Student: The target is a DUF5318 domain-containing protein from Actinomycetota: MSSSSVRRDQAPEIDLVLDPAKPRAILEFALERNSVLAAIRSSENLVEDPCDAHPYLLKAANFHGELTTRECPVCETQPLVELRYVYGKELGPYSGRIKSKFELDQMAYRHGNLKVFVVEVCTGCSWNYLIRSYAIGDGRARKPLRRSRDWLD

The starting design is an 85-residue minibinder: MSAKIKRYIKRKIIEEIDEYFEAWENGRMGIFSFYLFIHLIFKNAKSRVLRMGLSPEEKKDLLSWVDEMYEEVLKEIEEEAEENQ

Where do they meet?

Tutor: Binder helix 2 lies across a largely hydrophobic surface, from the target's Y56, Y85 and F117, past V119 and the acidic D52, to V36 and L46. Helix 1 meets target Y87, and helix 3 rests against target L46. Every structure and binding outcome here comes from computation rather than experiment. Each mutant is compared with the template, the best design so far.

Student: What does L36M + K43H do?

Tutor: Predicted binding is about the same, so the template stays. In helix 2, M36 keeps leucine's contacts with target L57 and Y85 and adds H54 and Y56. Binder H43 hydrogen-bonds to target D52, but lacks lysine's salt bridge there and its bond to the target's P50 backbone. The pose also shifts, and gains and losses may cancel.

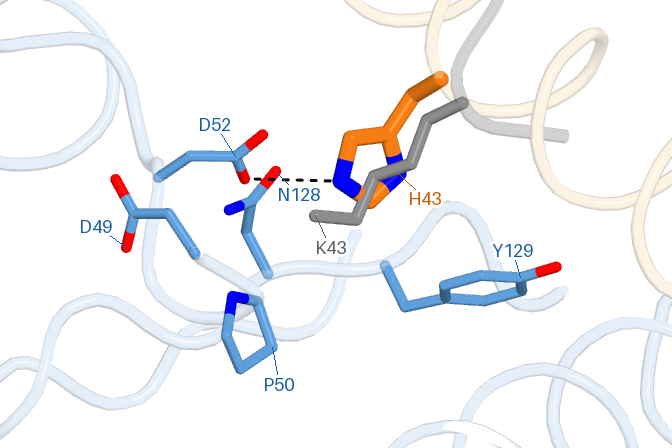
K43H near target P50, D52 and Y129, with the old side chain gray, the new one orange and target residues blue. Here and below, any dashes link polar atoms that lie close in one sampled model; the text counts only contacts that most of the models share.

Student: And L50K?

Tutor: It is predicted to diminish binding sharply. L50, on binder helix 2, nestles against target S35, V36, A39 and L46, and with lysine no reliable pose emerges. Burying a charge in that mostly nonpolar patch is probably too costly.

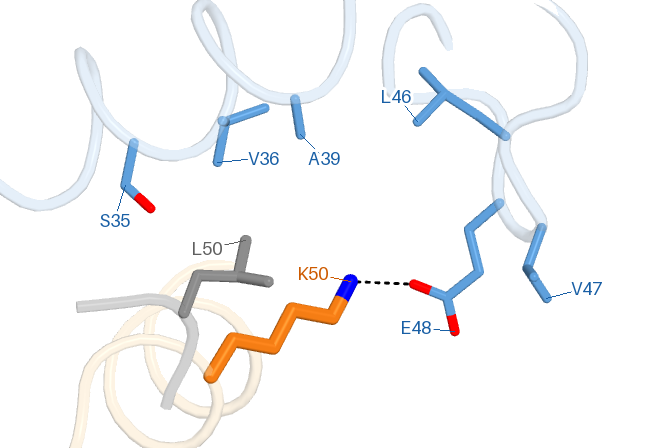
L50K beside target S35, V36, A39 and L46.

Student: How does Y20W fare?

Tutor: It ranks about level and is not kept. Either ring on helix 1 lies against target Y87 and F117, so the larger one finds no new partner. The pose shifts, and binder E19 and H39 lose their hydrogen bonds to target Y87 and N128, respectively.

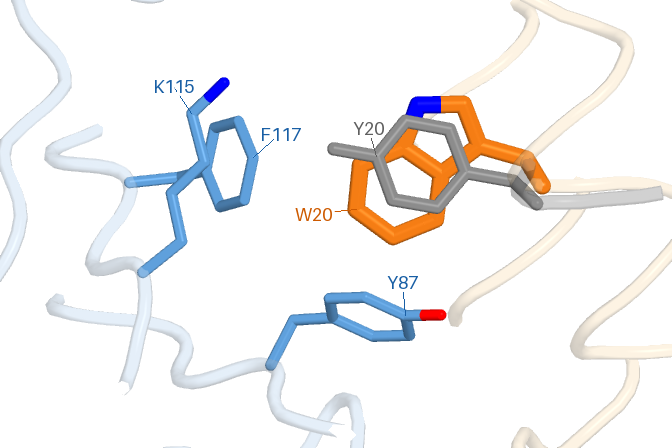
Y20W with target Y87, K115 and F117.

Student: What about H39K + K43I?

Tutor: That mutant is a far poorer predicted binder, with no dependable pose. In the template, both helix 2 residues engage target D52, H39 by a hydrogen bond and K43 by a salt bridge. Isoleucine can make neither, and lysine at 39 may be badly placed to compensate, but the two effects cannot be separated.

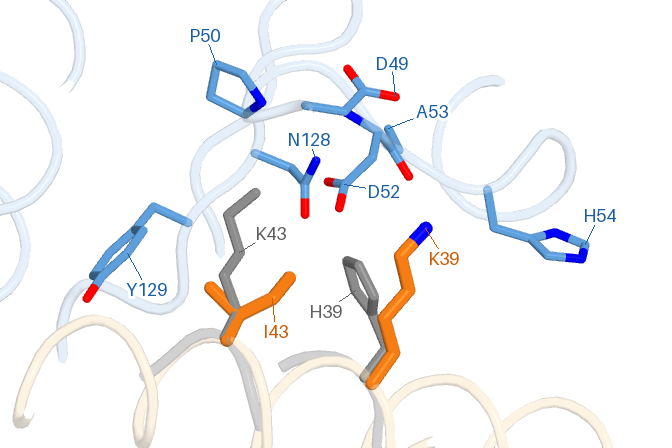
H39K + K43I laid onto the template's pose, near target D52, H54, N128 and Y129.

Student: What happens with F37A?

Tutor: A large predicted loss follows. F37 extends from binder helix 2 onto target Y85 and F117, whereas the alanine mutant cannot be placed with confidence. A methyl group presumably leaves a gap in this aromatic cluster.

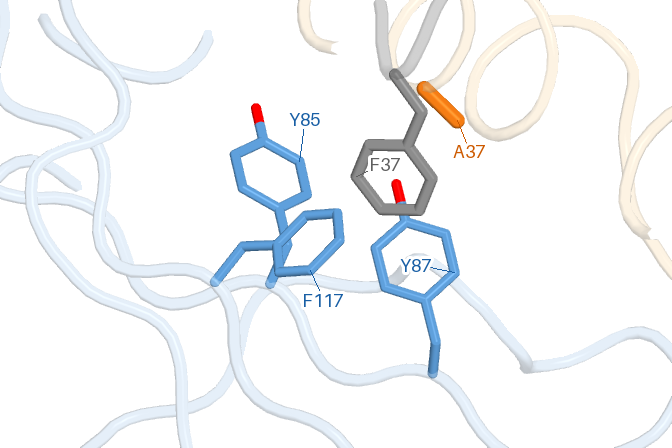
F37A among target Y85, Y87 and F117.

Student: And A23L?

Tutor: It ranks lower. Alanine on helix 1 only grazes target Y87, while leucine presses against it. Binder R28 gains a hydrogen bond to the target's K89 backbone, but binder E19 loses its hold on target Y87, and binder H39 its bond to target N128. The added bulk may displace a more useful interaction.

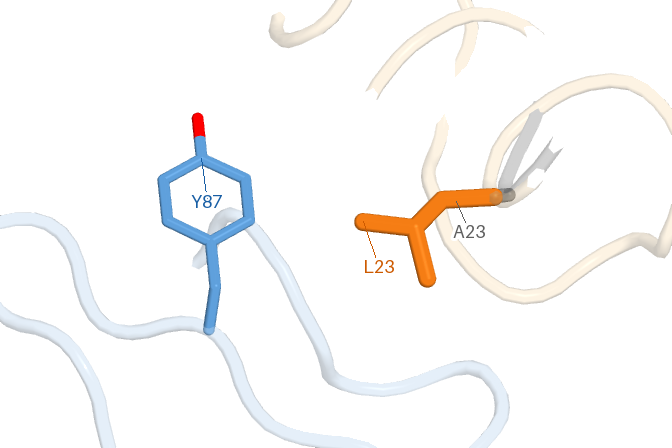
A23L next to target Y87.

Student: What does L40E do?

Tutor: It is computed to be strongly unfavorable. L40, midway along binder helix 2, sits against target V119 and L130, and glutamate leaves no convincing pose. These nonpolar side chains probably cannot repay a carboxylate for the water it sheds.

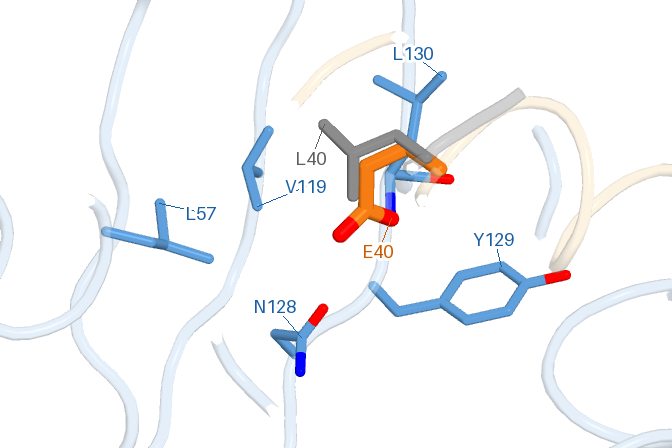
L40E near target L57, V119 and L130.

Student: How about R11K?

Tutor: Predicted binding hardly moves, and the starting design remains the template. The substitution preserves a positive charge on helix 1, and neither side chain makes lasting contact with the target.

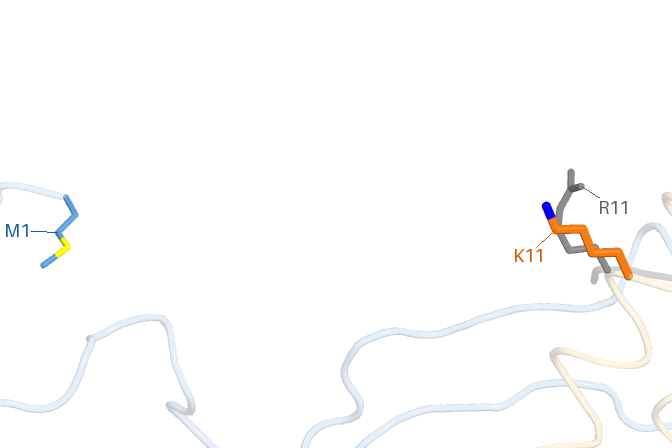
R11K shown with target M1.

Student: And E15F?

Tutor: It is predicted to boost binding and becomes the template. Neither glutamate nor phenylalanine at this helix 1 position touches the target consistently, so the contacts do not explain the gain.

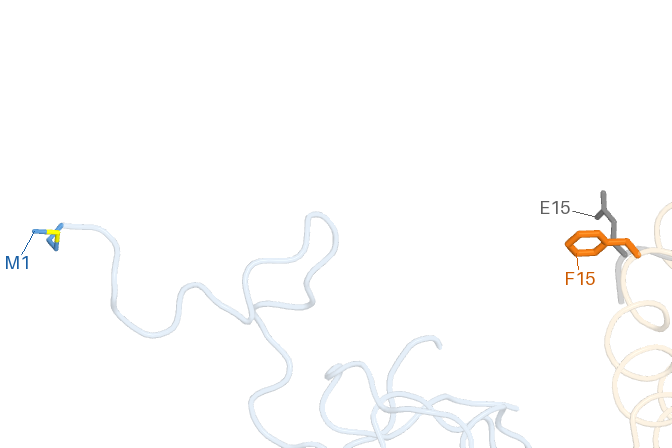
E15F shown with target M1.

Student: What comes of H39F?

Tutor: This is a better predicted binder, and it carries forward along with E15F. Histidine rests on target D52 and hydrogen-bonds to target N128; phenylalanine gives up that bond and lies against target D52 and H54. Binder F37 also gains contact with target Y87 and G96, although binder L40 leaves target L130 and binder K43 loses bonds to the target backbone. Broader aromatic packing seems to outweigh those losses.

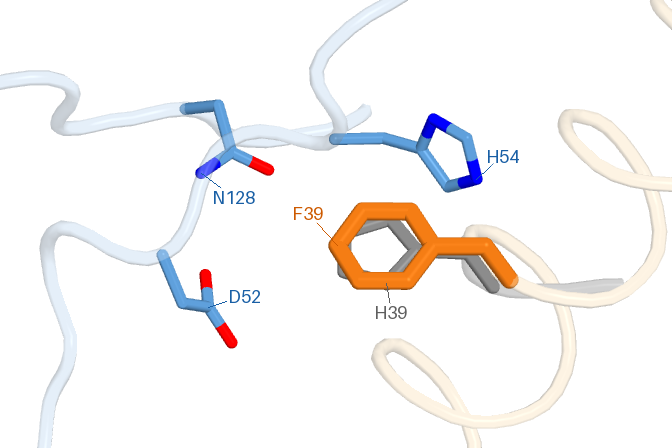
H39F beside target D52, H54 and N128.

Student: How does M29Y fare?

Tutor: It ranks far lower. Methionine, in the loop before binder helix 2, leans on target Y87, while tyrosine meets target P93 instead. Binder E19 also abandons target Y87, forming a salt bridge with target K115, and binder F37 loses target G96. New contacts, including binder N44's hydrogen bond to target Y129, apparently cannot offset the disruption around Y87.

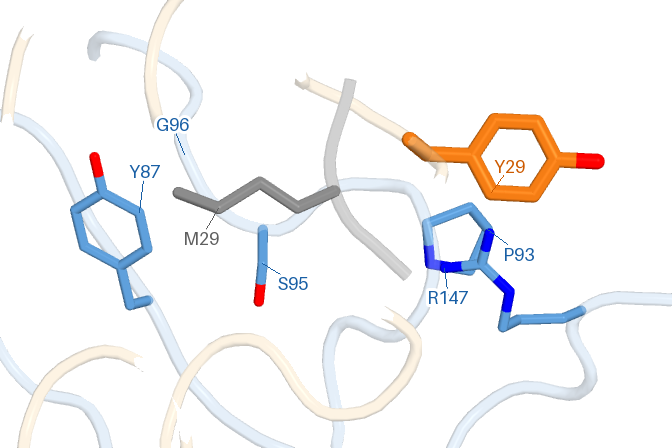
M29Y with target Y87, P93 and G96.

Student: What about R51K?

Tutor: The prediction is essentially unchanged, so arginine stays. Lysine on helix 2 preserves the salt bridge to target E32 and the packing against target L31 and E32, dropping only S35. Either positive side chain appears to serve.

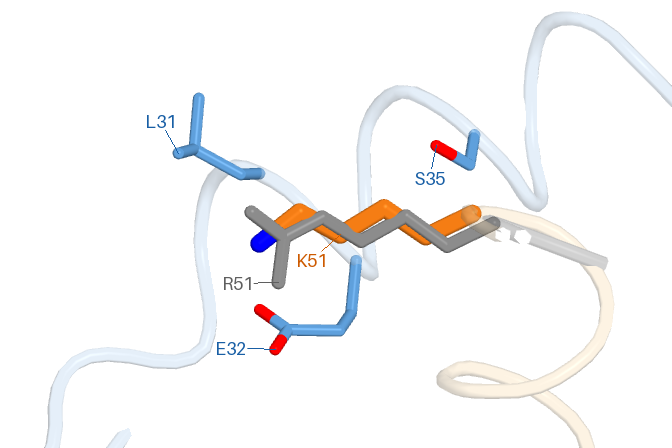
R51K near target L31, E32 and S35.

Student: And L36V + S47G?

Tutor: The pair is computed to be favorable and joins the template. In helix 2, V36 keeps target L57 and Y85 while trading H54 for Y56. Binder G47 loses serine's hydrogen bond to target Y129 and only brushes the surface. Meanwhile, binder Y35 reaches target Y56, and binder F39 adds target A53 and N128. Smaller residues may let the helix settle more snugly, but neither substitution can be credited alone.

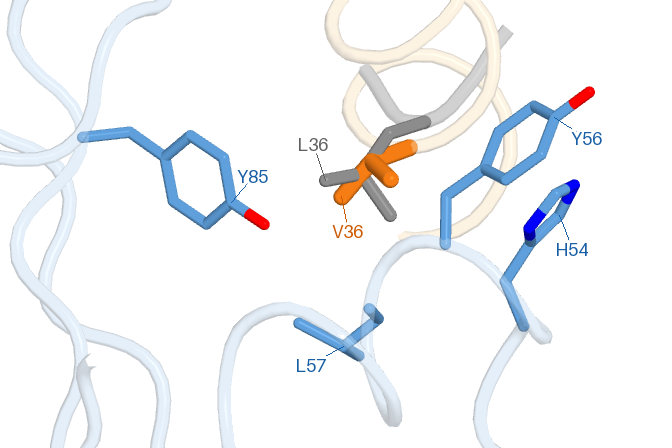
L36V among target H54, Y56, L57 and Y85.

Student: What does L40E do on this template?

Tutor: It brings a predicted loss, though a smaller one than before. Leucine contacts target V119 and L130; glutamate stays against V119 and hydrogen-bonds to the L130 backbone. Binder F37 also loses target Y87, and binder F39 loses target N128. Even with a polar partner, burying the charge likely costs more than it returns.

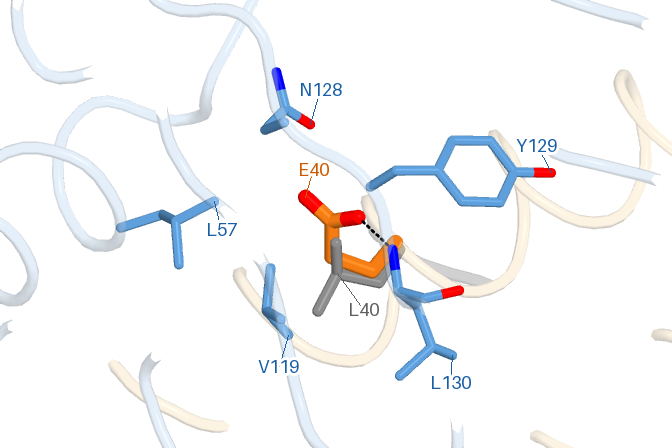
L40E with target V119, N128, Y129 and L130.

Student: How about F32P?

Tutor: It is computed to be roughly neutral and is not adopted. Both residues touch target Y56, and binder Y35 picks up target H54. Proline often disrupts helices, but is probably tolerated here because it sits near the start of helix 2, where a backbone NH is less needed.

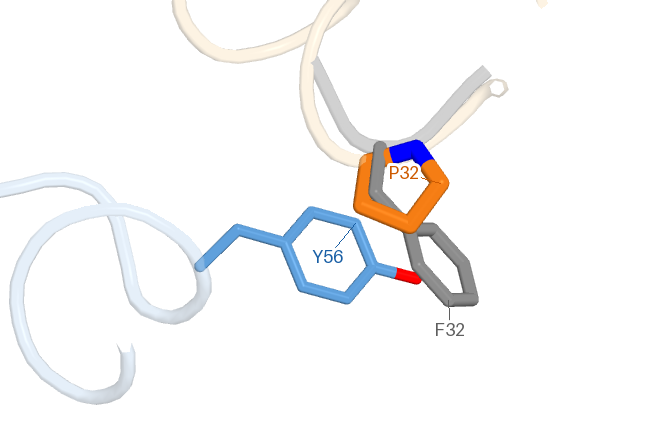
F32P beside target Y56.

Student: And S33T?

Tutor: It ranks alongside the template, which stays. Like serine, threonine on helix 2 hydrogen-bonds to the target's G96 backbone, and it adds contact with target Y85. Binder Y20 gains target F117, but binder F37 loses target Y87 and binder K43 a bond to target N128, so the changes may balance.

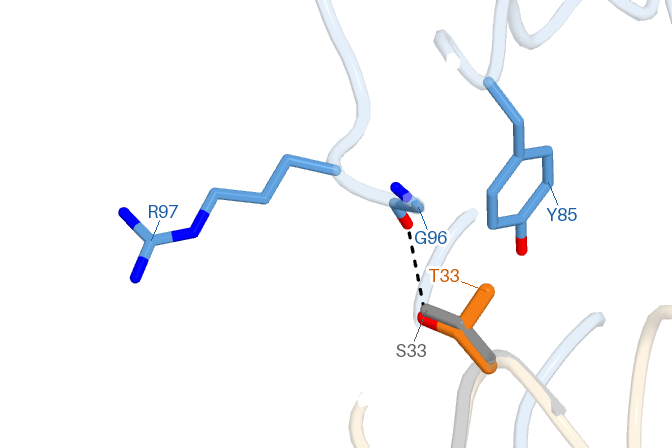
S33T near target Y85, G96 and R97.

Student: Which design is best overall?

Tutor: The one carrying E15F + L36V + H39F + S47G, a far better predicted binder than the start, with a confidently modelled interface: MSAKIKRYIKRKIIFEIDEYFEAWENGRMGIFSFYVFIFLIFKNAKGRVLRMGLSPEEKKDLLSWVDEMYEEVLKEIEEEAEENQ

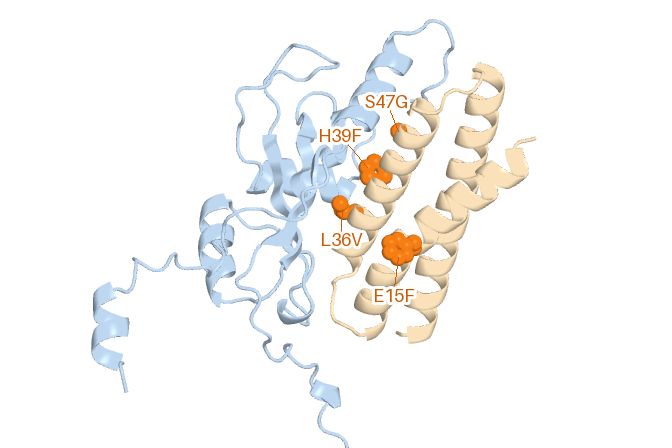
The whole final complex, with the target pale blue, the binder pale orange and side chains that differ from the start as orange spheres.

Student: What does this target want from a binder?

Tutor: The predictions favor a hydrophobic face on binder helix 2: an aromatic ring at 37 for target Y85 and F117, leucine at 40 for target V119 and L130, and leucine at 50 for target V36, A39 and L46. They prefer phenylalanine to histidine at 39, and valine at 36 paired with glycine at 47. Phenylalanine at 15 is also favored, for no evident structural reason.

Around that face, the modelled interface uses a positive residue at binder position 51 for target E32, a small hydroxyl side chain at 33 for target G96, and lysine at 43 for target D52, with histidine tolerated there alongside L36M. Binder positions 11, 20 and 32 accept the alternatives tried.

The predictions argue against charges at binder positions 40 and 50, alanine at 37, and H39K + K43I together. They also favor keeping alanine at 23 and methionine at 29, where the bulkier replacements cost binder E19 its contact with target Y87.